# A two-helix minibinder against an RNA polymerase sigma factor

Let us begin with the surface that the binder covered on its target, an RNA polymerase sigma factor. At one end, helices presented leucines and a tyrosine, bordered by arginine. From there the site ran across another helix to a loop of mixed nonpolar and acidic residues, with a pair of arginines nearby.

The target sequence: MVSRAKSGEVAAYEELLRRYQRLAFRVAYVISGDTDEAEDVAQTAFVNAWLALSRFRAGASFRPWLLRIVANEAKNRGMAAARRRRFVLALAADEAHRPLVADPPDAALVTAERSEWLVDHLNRLREADRTVLTLRYALDLPEAEIAAALGCRRGTVKSRLHRALGRLRAQITTDQASDDGANPARGGDLP

The starting binder: MTKLEEYEVEAELLDGKIALLKNMIAEYSKNGKNKEELIEFLKKAEKQAEELKELIEEEKKAQ

Here is the predicted structure of the unmutated complex.
Amino acid sequence: MVSRAKSGEVAAYEELLRRYQRLAFRVAYVISGDTDEAEDVAQTAFVNAWLALSRFRAGASFRPWLLRIVANEAKNRGMAAARRRRFVLALAADEAHRPLVADPPDAALVTAERSEWLVDHLNRLREADRTVLTLRYALDLPEAEIAAALGCRRGTVKSRLHRALGRLRAQITTDQASDDGANPARGGDLP
Amino acid sequence: MTKLEEYEVEAELLDGKIALLKNMIAEYSKNGKNKEELIEFLKKAEKQAEELKELIEEEKKAQ
């Protein structure tokens, strides 16, 4: 399928799009932090991937190559939209979190509280820590694909994950020591 | 950070992920969307959580 798309077969490339569009959106959302930007990033990344497809080496893994293009585009767009401090991992998949119909919020409130705890802790981390943790644990990307997407060595990803987990633990421990009602601490960039 | 402490933080992340996936599956079911990929992600996450619980228990016994 990739080889047919390289030769200019549009139907083969449309199948690649269909296969990877949700993953591309999720990666774009993790990096950019904005749903509308992530949709635009994913669309632009597929155009860029099509234009670059002749340079894709036979025998290489298409998925990490595509994710690198998505991540680069997300960084370019994310600098302009760097106002988003929070993102919802349950909503990292496409439009599922924005059903503007009159849906009951009560069930969403129960699960949103559990989800919001995780998202709140992740959003209080530094952007780099949040990014690697989300790619690894929310999107379940292997370290090799994270390394490809971020343009670094696999060993660098491993050390970043270790440090990010340590900072997350420190933040969680601090919140447990403080009653959440008595001291609404902001974690920010804790040690 | 100790190996046990690292496993415990990973368990918190997995618990949150499982909750998020269950919410998304319920939302997709309500809207008639294809949820098969989300169900596969949930099964994988639940298996990872079970394996992590075993690792935590082993590490506690080694201490």

Every structure here was computed, and the effect of each substitution was judged from a model's assessment of the interface, with nothing measured in the laboratory.

At the start, the binder's first helix laid V9 and L13 against target L168, while its second helix paired E37 with target R22 and R26. Each round altered the best design so far, which we will call the parent.

## The first helix and the surface around target L165

Round 1, E5W/E6V, was predicted to boost binding. Binder E5 had formed a salt bridge with target R169, whereas the broad tryptophan ring lay across target H162, L165, G166 and R169. Binder E6 had rested on target L165, and valine only grazed that residue and H162. The binder shifted, and its M1 left the surface. Either wider packing or the removal of a charge beside a leucine may have helped. This variant became the parent.

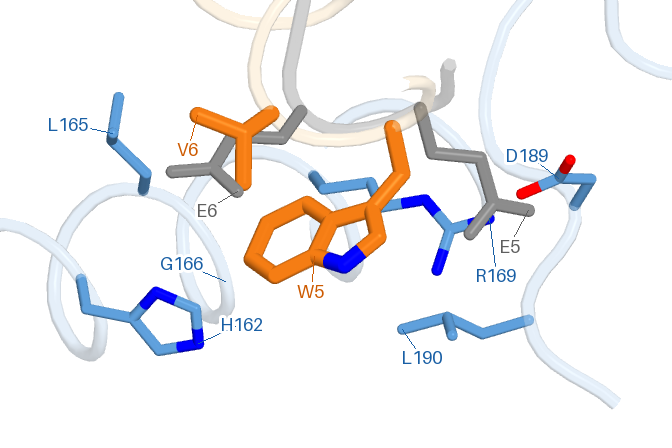
E5W/E6V near target H162, L165, G166 and R169, with old side chains gray, new ones orange and target residues blue. Here and below, any dashes link polar atoms that lie close in one sampled model; the text follows the consensus of the predictions, so the two can differ.

In round 2, E10T/L38Y was expected to hurt badly, and the model could no longer place the binder reliably. Binder E10 had hydrogen-bonded to target Y137 and leaned on L165, a reach that threonine probably lacked. Binder L38, in the second helix, had no consistent target partner, although its replacement may also have contributed.

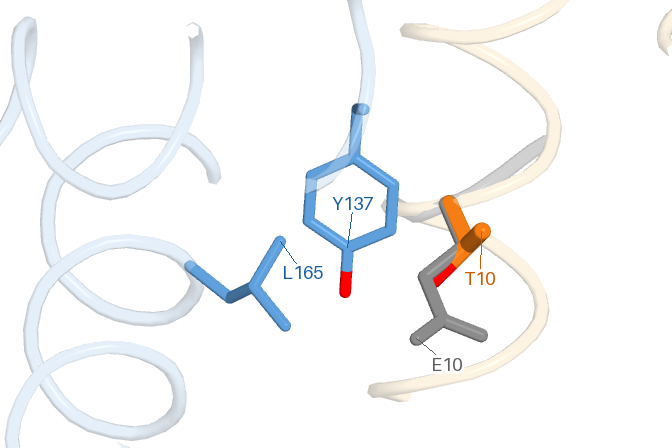
E10T laid onto the parent's pose, beside target Y137 and L165.

Round 3, W5E/E12N, left predicted binding essentially unchanged. As the binder shifted, its E5 regained the bridge to target R169 and its M1 settled back, while its A19 lost target S115. Binder E12 had bridged to target R114 and R186, but neutral asparagine kept only the contact with target W117. Gains and losses may have cancelled, and the parent stayed.

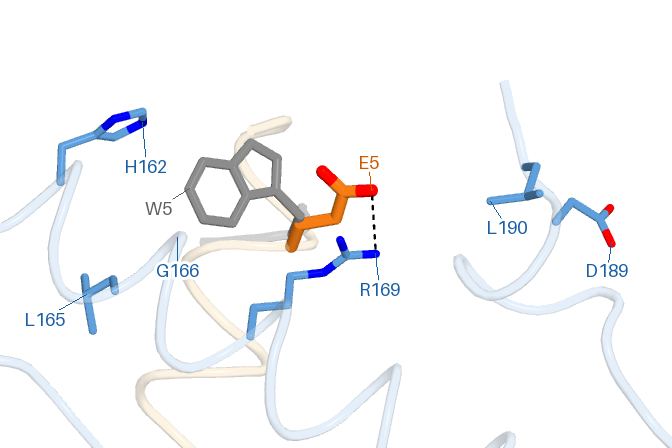
W5E among target H162, L165, G166 and R169.

## The binder's tip and its second helix

M1I/L38F, in round 4, made binding far less likely, by the model. Neither M1, at the binder's tip, nor its L38 had held a steady target contact in the parent, and the variant had no dependable placement. The contacts therefore did not explain the result.

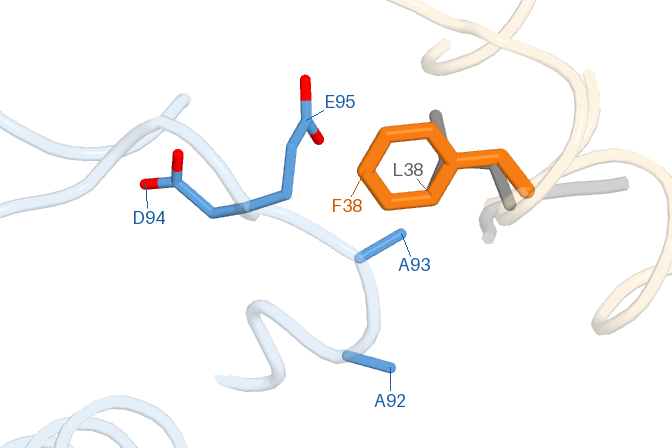
L38F superimposed on the parent's pose, near target A92, A93, D94 and E95.

Round 5 brought M1Q/E10V, which was predicted to diminish binding sharply. No convincing complex emerged. Valine could not supply the hydrogen bond from binder E10 to target Y137, a plausible cause, though the change at the tip was not tested separately.

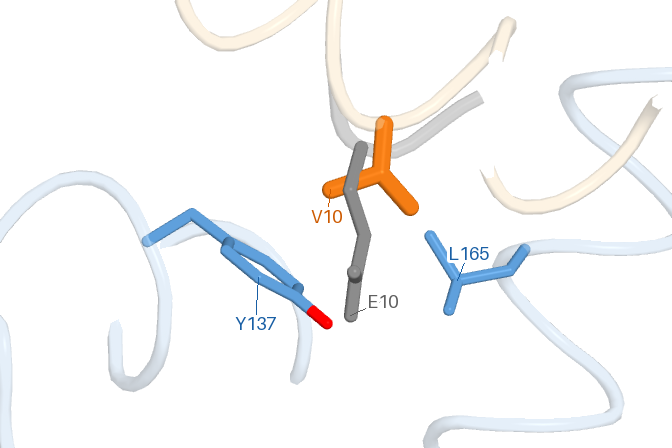
E10V in the parent's pose, with target Y137 and L165.

## The middle of the interface

With A19K/L38V, round 6 was expected to hurt greatly, and the binder's position became uncertain. Its small A19 had fitted against target R114 and S115, where lysine would add bulk and a like charge. Yet every variant replacing binder L38 had fared badly, so lysine could not take the blame alone.

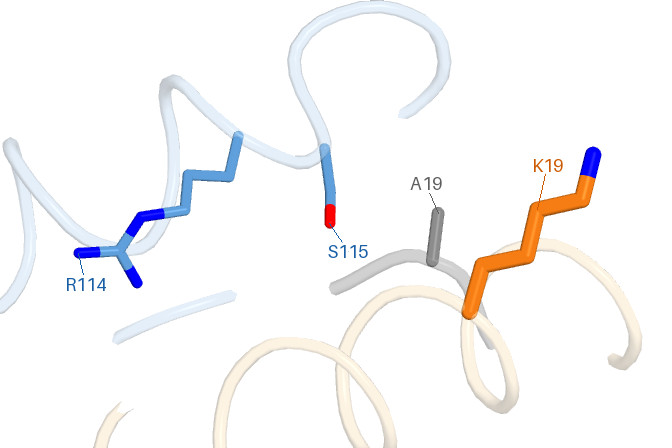
A19K beside target R114 and S115.

The model found round 7, M24L/E27V, much less likely to bind and gave it no trustworthy pose. Both positions lay late in the binder's first helix without stable target partners, so no lost contact accounted for this.

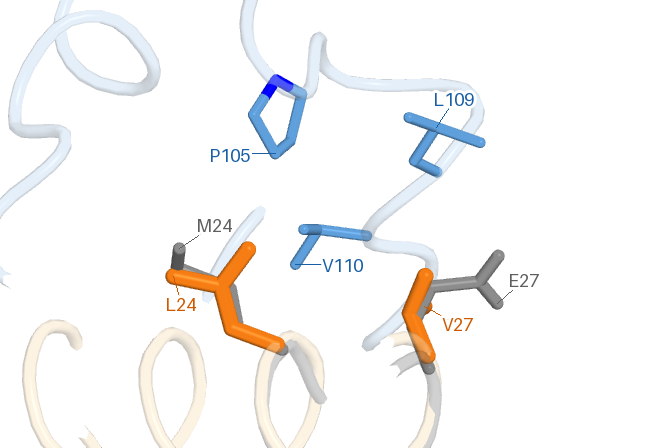
M24L/E27V overlaid on the parent's pose, near target P105, L109 and V110.

In round 8, N23M/F41M was predicted to diminish binding severely, leaving the arrangement unresolved. Binder N23 had touched target V110 and hydrogen-bonded to S115, while binder F41 had no regular contact. Losing the amide's hydrogen bond was the more evident suspect.

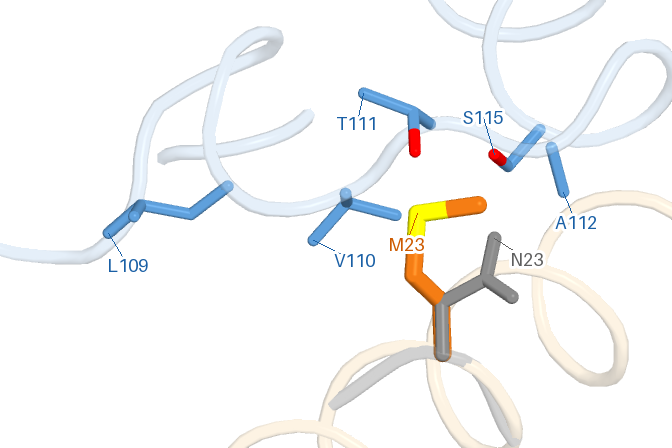
N23M placed in the parent's pose, near target V110, T111 and S115.

Round 9, E10V/L13V, was expected to do considerable harm, and the model could not settle on a complex. Binder E10 again lost its bonding group, and binder L13, which had nestled against target Y137 and L168, was shortened. Valine also favors helices less than either original residue, so both reach and shape may have suffered.

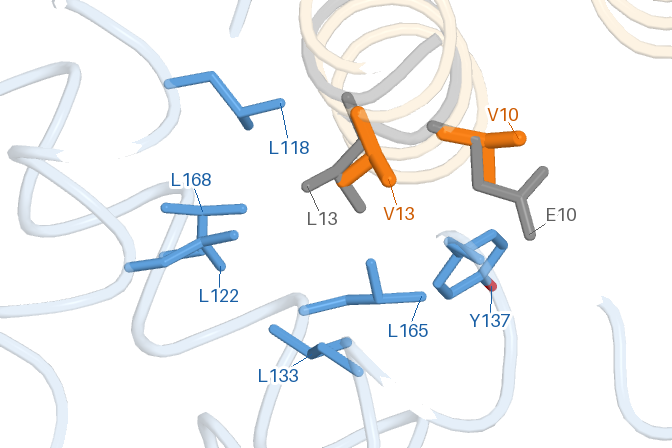
E10V/L13V on the parent's pose, facing target Y137, L165 and L168.

## The two ends of the first helix

W5E/E10N, in round 10, was far less likely to bind, by the model, and had no reliable pose. Binder position 5 gave up its ring, but that had been tolerated in round 3. Suspicion thus fell on binder position 10, where asparagine, though polar, was perhaps too short to reach target Y137.

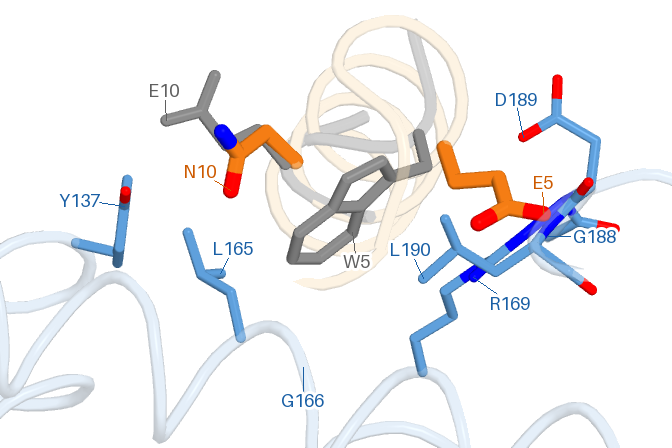
W5E/E10N laid onto the parent's pose, near target Y137, L165 and R169.

Round 11 tried Y28F alone, and predicted binding fell steeply. Binder Y28 had only brushed target D94 and E95, yet removing its hydroxyl left the placement in doubt. The hydroxyl apparently mattered more than those faint contacts suggested.

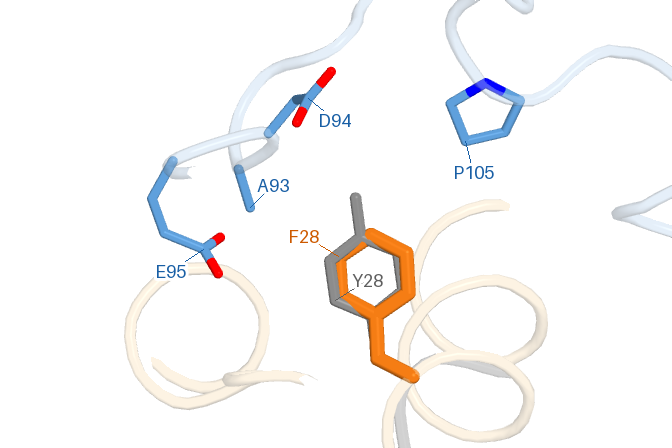
Y28F superimposed on the parent's pose, beside target A93, D94 and E95.

For round 12, W5S/L20S was expected to hurt substantially, and no credible pose remained. Binder W5 had covered the patch around target L165, and binder L20 had rested against target F87 and S115. Small polar serines probably stripped packing from both places, though their shares could not be separated.

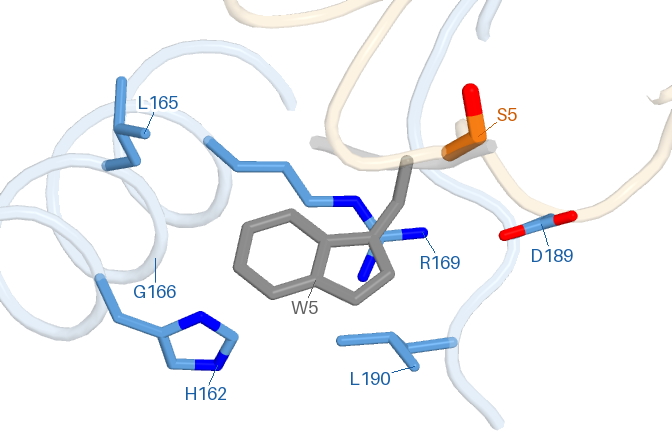
W5S in the parent's pose, with target H162, L165, G166 and R169.

Round 13 tried M24K alone, which was predicted to boost binding. Where binder M24 had lacked a steady partner, lysine formed a salt bridge with target E95, and binder Y28 gained a hydrogen bond to target D94. A long, positive side chain seemed to suit this acidic loop, and the variant became the parent.

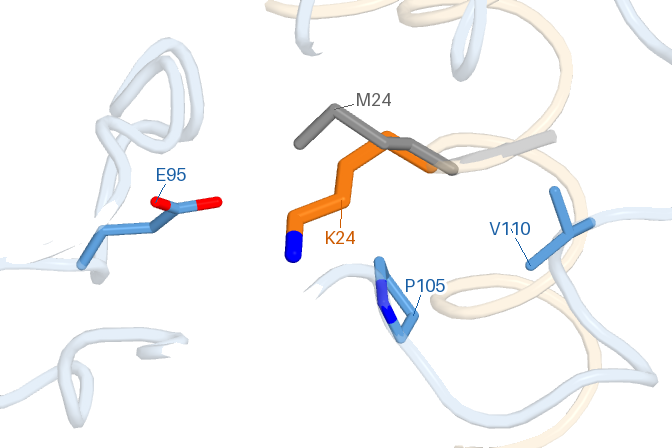
M24K with target E95, P105 and V110.

## The target's arginines and neighboring loop

In round 14, W5E/F41M made binding more likely, by the model. Binder E5 recovered its bridge to target R169, and binder M1 returned to target L165, G166 and R169, covering much of the tryptophan's former ground. Binder F41 had skimmed target R26 and L91, whereas flexible methionine settled against L91. Either substitution could have helped, and both were carried forward.

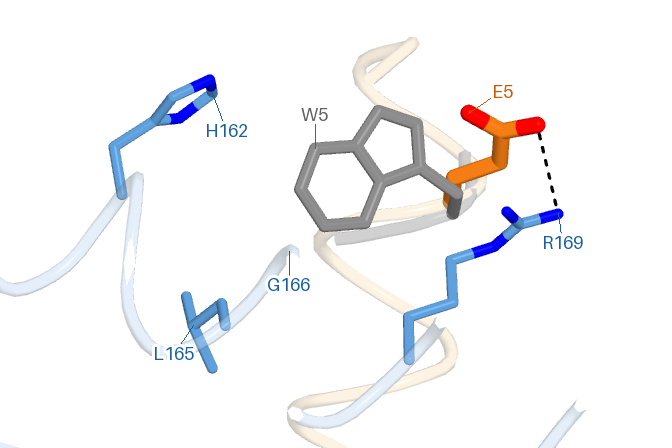
W5E beside target H162, L165, G166 and R169.

Round 15, A19H/E37K, was predicted to diminish binding greatly. Binder E37 had bridged to target R22 and R26, and lysine instead put a positive charge beside R22. Histidine lost binder A19's fit against target R114 and S115, scarcely reaching E116. Binder L20 traded target L89 for V119, and the bridges from binder E12 to target R114 and binder K33 to target D94 disappeared. Repulsion and crowding may both have contributed.

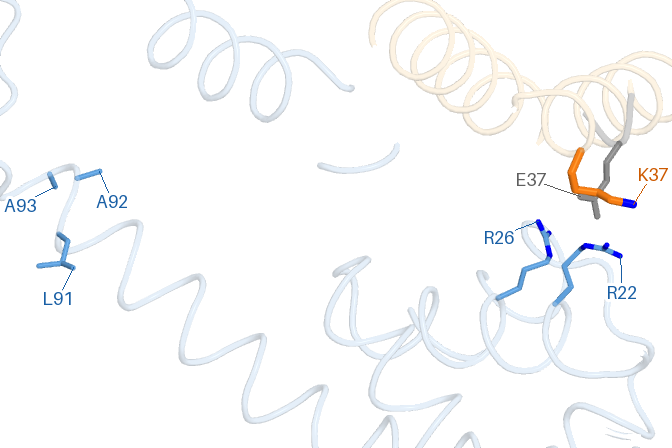
E37K near target R22, R26 and L91.

Y28F/E46Y, in round 16, was expected to hurt. Binder Y28 had lain against target A92 and D94, hydrogen-bonding to the latter, while phenylalanine met target R98 instead. Target D94 gained a hydrogen bond from binder N34 but lost its bridge to binder K33. Binder position 46 had no lasting contact in either form, so the missing hydroxyl was the likelier cause, in keeping with round 11.

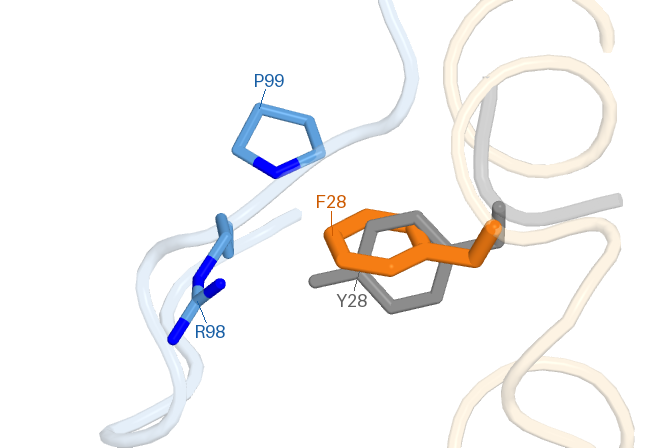
Y28F near target R98 and P99, with the parent laid onto the variant's pose.

## The whole interface

The best design of the series came from round 14. It differed from the start by E6V/M24K/F41M and was predicted to bind far better, with a confidently modelled interface.

Its sequence: MTKLEVYEVEAELLDGKIALLKNKIAEYSKNGKNKEELIEMLKKAEKQAEELKELIEEEKKAQ

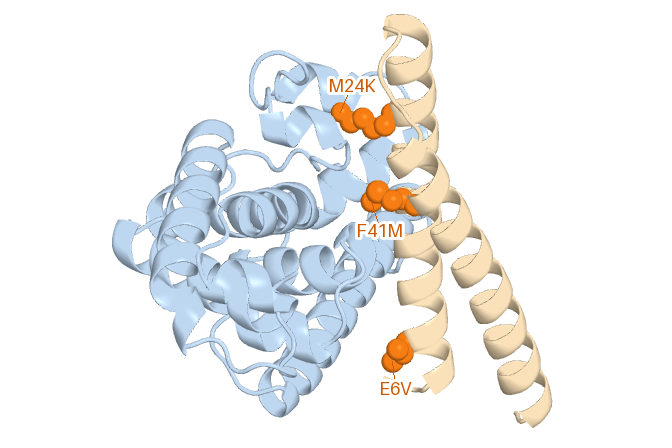
The final complex, with the target pale blue, the binder pale orange and the E6V/M24K/F41M side chains as orange spheres.

So what did this target want? The predictions favored a nonpolar stripe on the binder, with V9 and L13 against target L168, L20 against target L89, and L21 and M41 against target L91. Binder position 5 accommodated either tryptophan or glutamate, with M1 covering the nearby patch when glutamate was present.

Around that stripe, they favored matched polar partners: binder E10 for target Y137, binder N23 for target S115, and binder E37 for target R22 and R26. The clearest evidence, from single substitutions, supported a lysine at binder position 24 and a tyrosine at 28, facing target E95 and D94.

The predictions argued against removing that tyrosine's hydroxyl. Less certainly, because the substitutions came in pairs, they also disfavored shortening binder residues 10, 13 or 20, enlarging A19, making N23 nonpolar, replacing L38, or putting a positive charge at position 37.